Mutating a minibinder against a phage terminase small subunit

The target was a P27 family phage terminase small subunit from Bacillales, possibly just one domain of it: MAKPSRKAQDELIQKEIDRINSIFINLPENKREVAKELIERIAFMTIQLEILEETIKTKGPTYLFKQGNQKMLIENPAQKSYNTTMNRYTSAYDKLFTLIDKLNEKNSDEDETEDI

The starting binder was an 80-residue helical miniprotein: SRAQQRAIVDMLRDLVERVGPRNGIDASPLEDPDNVTREDIREIIRLLRDRLRAIDDPNDRSILRVGIRQGRYAYRLLAQ

In silico complex, binder last:
Amino acid sequence: MAKPSRKAQDELIQKEIDRINSIFINLPENKREVAKELIERIAFMTIQLEILEETIKTKGPTYLFKQGNQKMLIENPAQKSYNTTMNRYTSAYDKLFTLIDKLNEKNSDEDETEDI
Amino acid sequence: SRAQQRAIVDMLRDLVERVGPRNGIDASPLEDPDNVTREDIREIIRLLRDRLRAIDDPNDRSILRVGIRQGRYAYRLLAQ
Repeated sequence: MAKPSRKAQDELIQKEIDRINSIFINLPENKREVAKELIERIAFMTIQLEILEETIKTKGPTYLFKQGNQKMLIENPAQKSYNTTMNRYTSAYDKLFTLIDKLNEKNSDEDETEDI
Repeated sequence: SRAQQRAIVDMLRDLVERVGPRNGIDASPLEDPDNVTREDIREIIRLLRDRLRAIDDPNDRSILRVGIRQGRYAYRLLAQ
């Protein structure tokens, strides 16, 4: 599977932005502005994680690297990027849901969800 | 709305598929977002919490926590 072009990546990112926005369409205007930047960062990282996951699957955890006349087996650098991006991705999602939870505090008396 | 419900279920399924195979969590209850029930969501949340107690990989733990939050939101949306 080839890496998507920059145009294709932008389209995938926008599609993800639209999906996430549709989940939170009832946010108040001021909260939508804060959530907009979080949503855009989450969408970007989603696509980056997908690209990194494909690179790791395709090349494996190590691969042959040629430097000058030497060949050496190195760890796939995408694995480190993936771990770092995953942490940022989950942190951004956590912030987004924390924002959503604060909005729902006004309606907490009506919340039927138990901590399960 | 139905679009909101479908989107959050799709997001939850994507997350479970990203972390589930190596952690023994099956996303099949979420396969068709138009037919996912509140009970399906509750079961996924339960499975995610059970696995969170058992796994030690920090990336997987973070993903599972996000999944639990997505699940709670999905549960709330499916109520209305």

The site centred on a hydrophobic patch of the target (I23, F24, Y93, F97), with M86 and T90 nearby and the charged R19, E53, D94 and D101 around it. Binder helices 1 and 3 covered this surface, while helix 2 reached I116 on the target's C-terminal tail. All structures and outcomes here were computed by a prediction model, with no experimental check. Each mutant was built on the incumbent, the best binder up to that point.

What N59->Q did to predicted binding, relative to the starting design, was essentially nothing. This helix 3 asparagine had hydrogen bonded to target N83 and rested against M86. The longer glutamine kept M86 and bonded to the N83 backbone and to N87, so either amide seemed to suit this polar spot. The incumbent stayed.

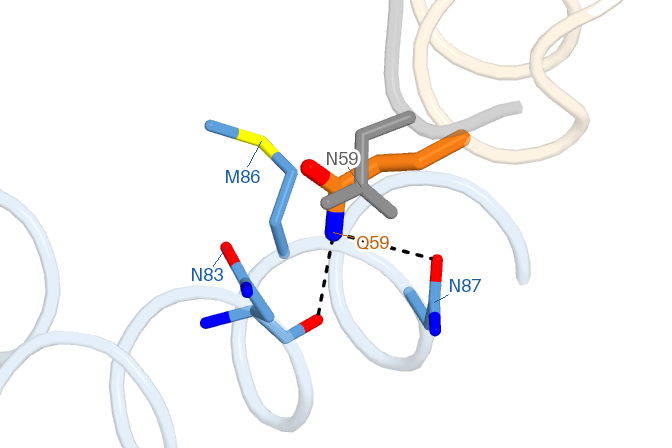
N59->Q beside target N83, M86 and N87, with the old side chain in gray, the new one in orange and target residues in blue. In every panel, a dashed line is a polar contact in that particular model; some don't hold up in repeat predictions, and the text doesn't count them.

Q4->Y, I45->Y, I63->T and Y73->V together made predicted binding much weaker. No reliable pose emerged. Previously, binder Q4 and Y73 had both touched target I23, I45 had met I116, and I63 had met M86. Shrinking the side chains at 63 and 73 may have removed hydrophobic cover, but no single mutation could be blamed.

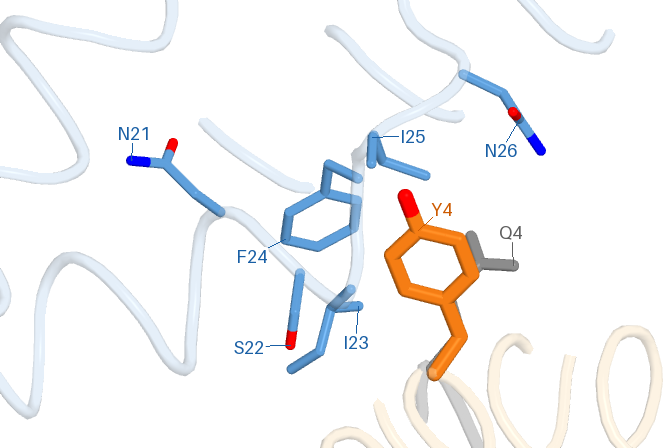
Q4->Y near target I23, I25 and N26, with the mutant laid onto the earlier pose.

The next mutant combined D14->Y, R18->N, R69->Q and R72->L, and its predicted affinity fell sharply. The model could not place it with confidence. Binder D14 and R18 on helix 1 had formed salt bridges with target R19 and E53, and R69 on helix 3 with D94 and D101, while R72 had only grazed the tail. Removing so much charge pairing at once was a plausible cause.

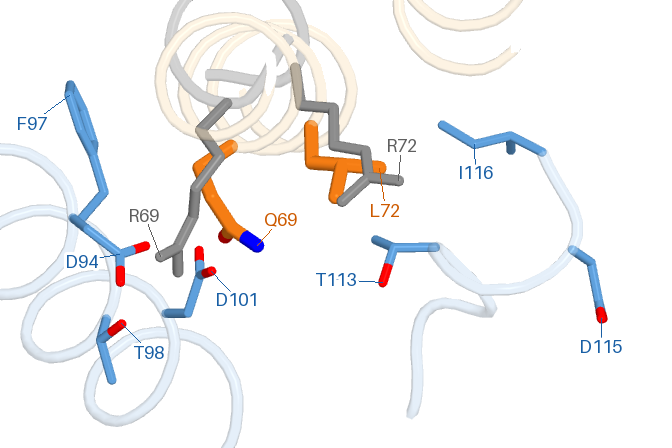
R69->Q and R72->L with target D94, F97, D101, T113 and I116.

In terms of predicted binding, M11->D, R18->W, N59->F and R69->K were jointly a step backward. The binder moved to a different surface, where D11 paired with target K31 and K102, W18 lay against L38, F59 against M45, and K69 paired with E33 and E37. Putting a charge where binder M11 had covered target I23 and Y93 may have helped dislodge it.

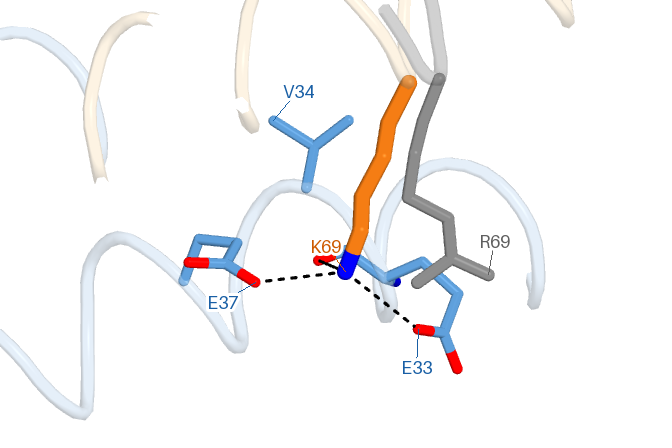
R69->K near target E33, V34 and E37, with the old binder laid onto the new pose.

The Q4->I mutant was expected to bind less avidly than the incumbent. Near the start of helix 1, glutamine had hydrogen bonded to the backbone of target I23 and leaned on I23 and I25. Isoleucine cannot make that bond and only brushed I23 and N26, while binder Y73 lost touch with target I23 and F24. This edge of the patch apparently wanted a polar tip.

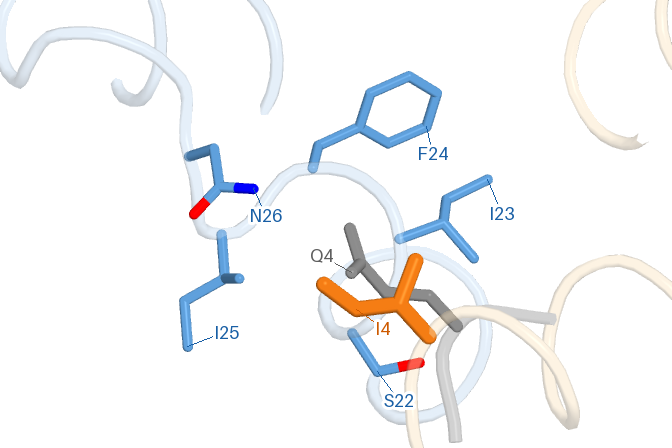
Q4->I with target I23, F24, I25 and N26.

R42->L made predicted binding no different. On helix 2, leucine settled against target I116, which arginine had hardly reached. Extra packing on a chain end, probably a mobile one, seemed worth little, and the mutation was not kept.

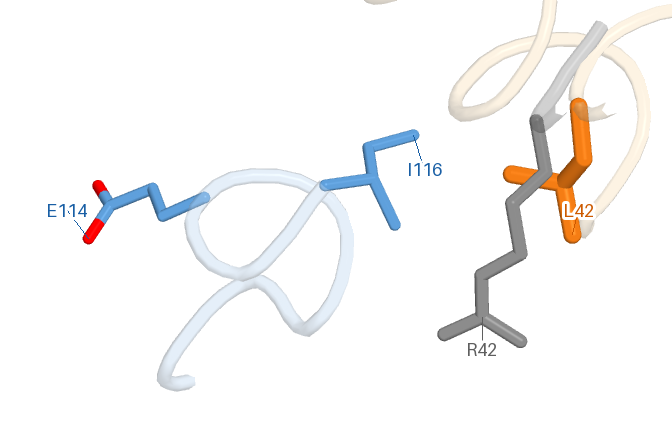
R42->L beside target E114 and I116.

What R65->K did to predicted binding was improve it, and this mutant became the incumbent. Neither side chain at this helix 3 position held a lasting contact with the target. Binder R76 newly touched target E112, but the contacts offered no clear explanation for the gain.

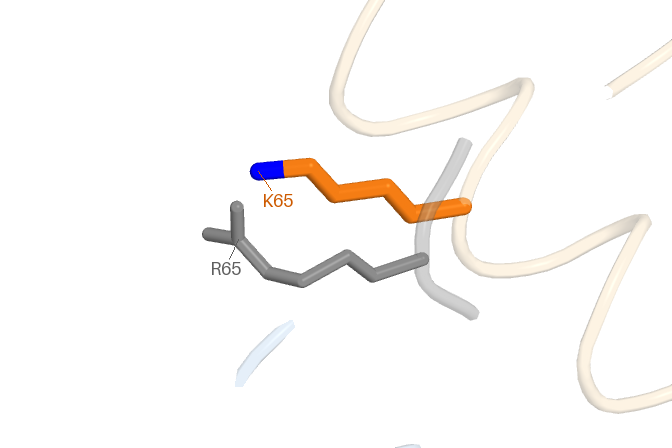
R65->K, with no target residue close enough to draw.

On the next prediction, R42->E, R49->E, S62->T and R69->M together left binding about the same. The helix 2 glutamates let go of the target's tail, and T62 sat on target M86 and T90 as serine had. M69 gave up the salt bridges to target D94 and D101 but lay along Y93, D94 and F97. Packing may have made up for the lost charge pairs; either way, those pairs were dispensable in this combination. None of these mutations was kept.

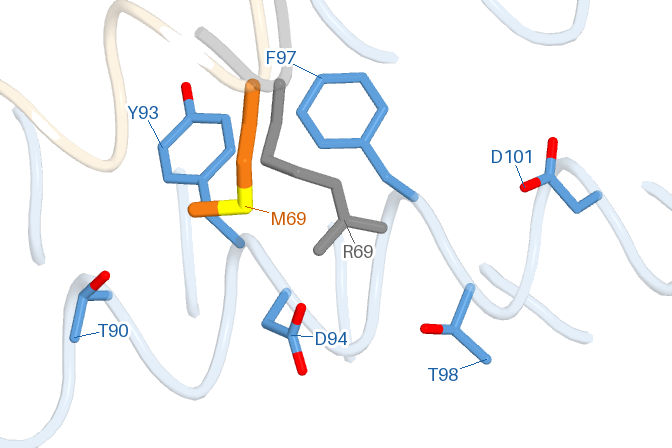
R69->M with target Y93, D94, F97 and D101.

Y73->F left predicted affinity as it was, and the incumbent stood. Both rings at this helix 3 position packed against target I23, F24, F97 and I100, suggesting that the ring did the work and the hydroxyl added little.

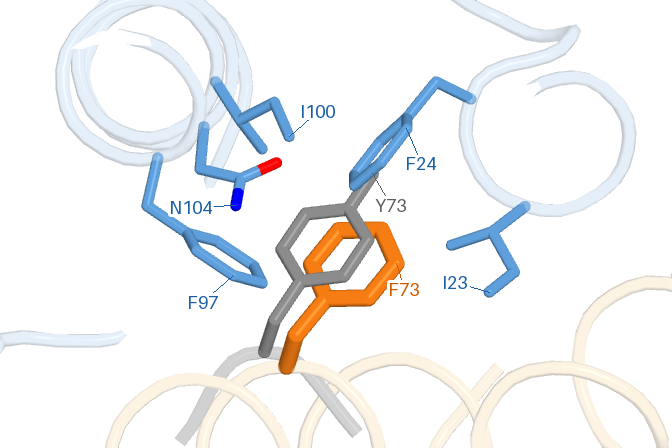
Y73->F among target I23, F24, F97 and I100.

In terms of predicted binding, M11->A, D14->T, V66->E and Q70->N were a large step backward, with no dependable pose. Binder M11, V66 and Q70 had all met target Y93, and D14 had paired with R19. Shorter side chains at 11 and 70 could have left gaps, and glutamate at 66 would have put a charge where valine had nestled against target Y89, T90 and Y93. Their separate effects were unknown.

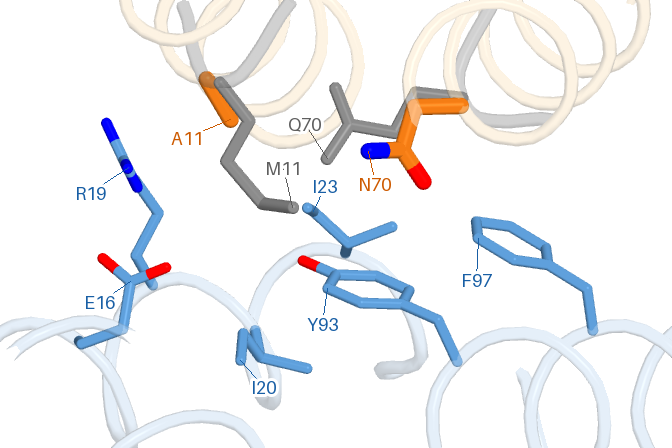
M11->A and Q70->N near target R19, I23, Y93 and F97, with the mutant laid onto the earlier pose.

The mutant carrying I8->T, D10->N, R49->A and Y75->E was expected to bind far less avidly. It too lacked a trustworthy pose. On helix 1, I8 had touched target I23 and D10 had paired with R19, while binder R49 and Y75 had held target I116. Since R49 had already been replaced in a mutant with no net cost, the other mutations were perhaps likelier causes.

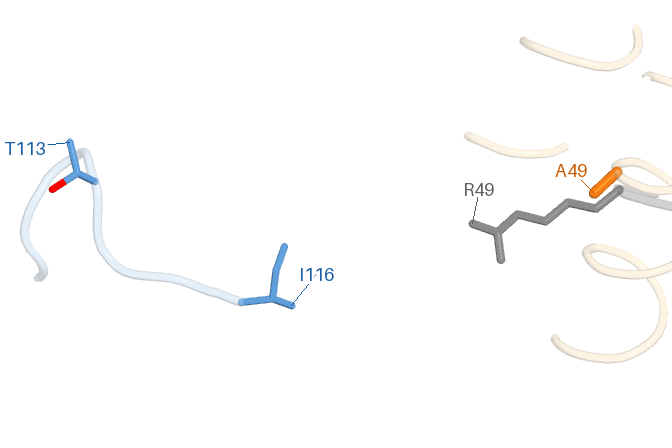
R49->A near target T113 and I116.

M11->Q made predicted binding stronger and was carried forward. Methionine in helix 1 had packed against target R19, I23 and Y93. Glutamine, of similar length, kept the packing on R19 and I23 and added hydrogen bonds to E16 and Y93, which suggested that a neutral polar tip suited this partly polar rim. Binder R72 also gained a bond to the backbone of target I116.

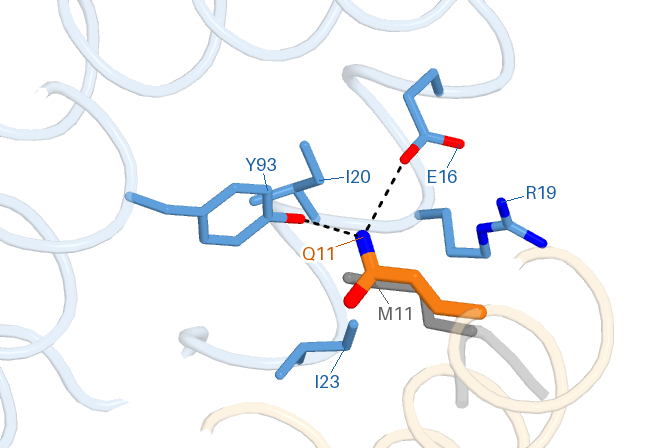
M11->Q with target E16, R19, I23 and Y93.

What N59->V did to predicted binding was reduce it greatly. In this incumbent, asparagine had touched target Y82 and hydrogen bonded to N83. Valine packed on N83 and M86 but could not make that bond, and binder Q11 lost its bond to target E16. Given that glutamine had been tolerated, the position seemed to need a hydrogen-bonding group.

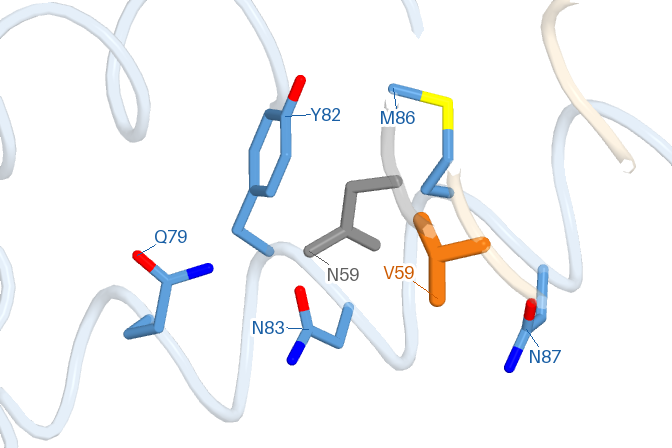
N59->V beside target Y82, N83 and M86.

On this prediction, Q70->F would make binding weaker. The helix 3 glutamine had hydrogen bonded to target Y93 and touched F97; phenylalanine packed on I23, Y93 and F97 but lost the bond. Binder Q11 switched from target E16 to R19, and binder D14 lost its salt bridge to R19. In this background the ring may have disturbed more than it added.

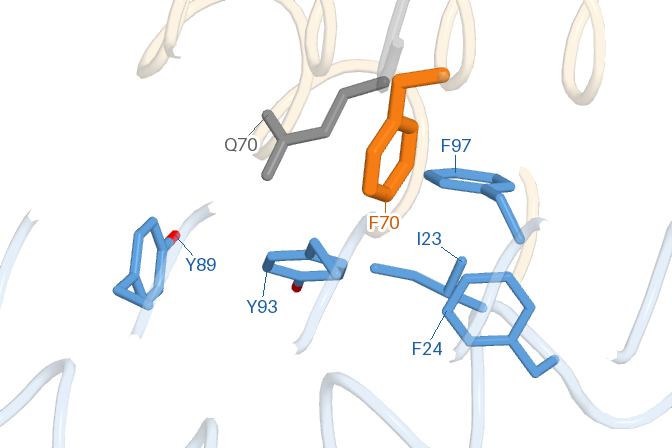
Q70->F with target I23, F24, Y93 and F97.

R72->N weakened predicted affinity severely. From helix 3, arginine had lain against target I116 and bonded to its backbone, and the shorter asparagine made no stable contact. Binder I45 and R49 also lost their hold on the tail. The long side chain may have anchored it, although such a large drop was surprising when other tail contacts had mattered so little.

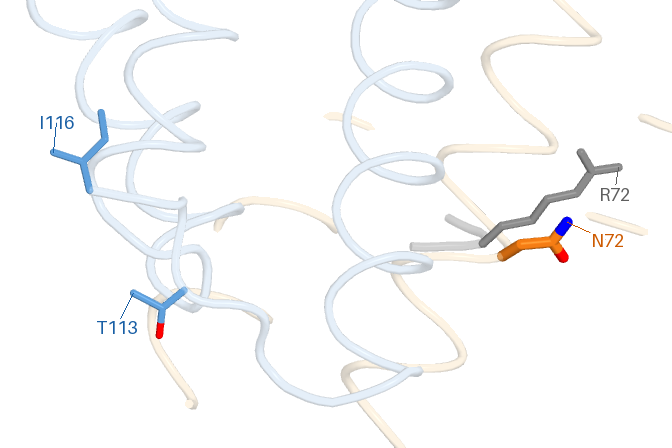
R72->N near target T113 and I116.

In terms of predicted binding, A7->L, G20->A, Q70->F and A79->P together were an improvement, and all were carried forward. On helix 1, L7 reached target S22 as well as I23. F70 packed on target I23, Y93 and F97 and this time on F24 too, while binder Q11 bonded to target R19 in place of E16 and Y93. A20 in helix 1 and P79 in the terminal loop had no lasting target contacts, though they may have stiffened the binder. Since Q70->F alone had scored worse, the gain depended on one or more of its companions, but which was unresolved.

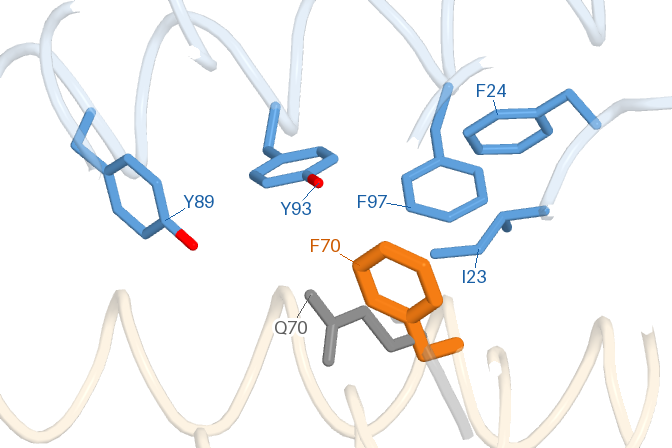
Q70->F, in the combined mutant, among target I23, F24, Y93 and F97.

The A3->E mutant was expected to bind about as the incumbent did and was not kept. Neither residue, at the start of helix 1, engaged the target, so the new charge presumably faced solvent.

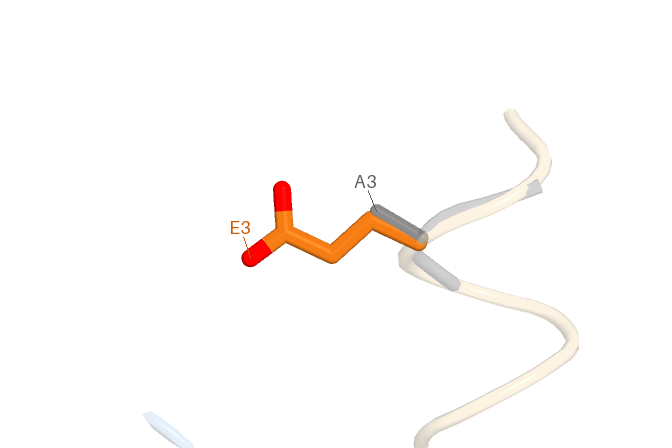
A3->E, with no target residue near enough to draw.

The best design overall carried A7->L, M11->Q, G20->A, R65->K, Q70->F and A79->P. It was predicted to bind far better than the start, with a confidently modelled interface: SRAQQRLIVDQLRDLVERVAPRNGIDASPLEDPDNVTREDIREIIRLLRDRLRAIDDPNDRSILKVGIRFGRYAYRLLPQ

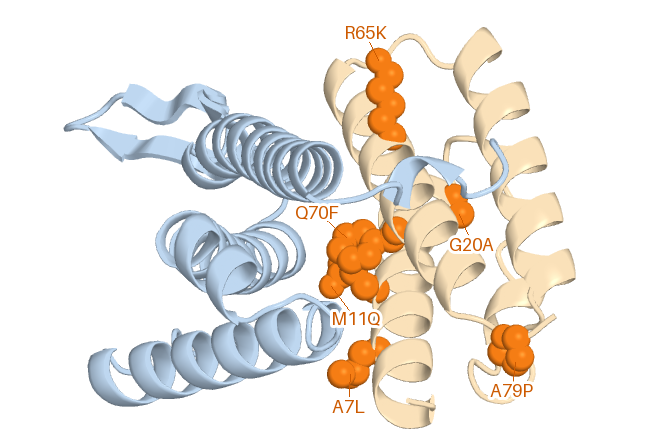
The final complex, with the target in pale blue, the binder in pale orange and side chains that differ from the start as orange spheres.

The predictions favored hydrophobic cover over target I23, F24, M86, T90, Y93 and F97, supplied by binder L7, I8, I63, V66 and either Y or F at 73. Phenylalanine at 70 was favored only alongside its companion mutations. Around that core, they favored neutral hydrogen-bonding side chains: glutamine at binder 4 for the target I23 backbone, glutamine at 11 near target R19, and asparagine or glutamine at 59 for target N83. Arginine at binder 72 was worth keeping for the target's tail, and lysine at 65 was preferred for unclear reasons. Binder R18 and R69 matched the target's acidic E53, D94 and D101, although methionine at 69 was tolerated in one combination.

The predictions argued against branched hydrophobic residues at binder 4 or 59 and against shortening 72 to asparagine. Less certainly, because the evidence came from combined mutations, they also argued against shrinking or charging the core positions, or removing several salt bridges on both helices at once.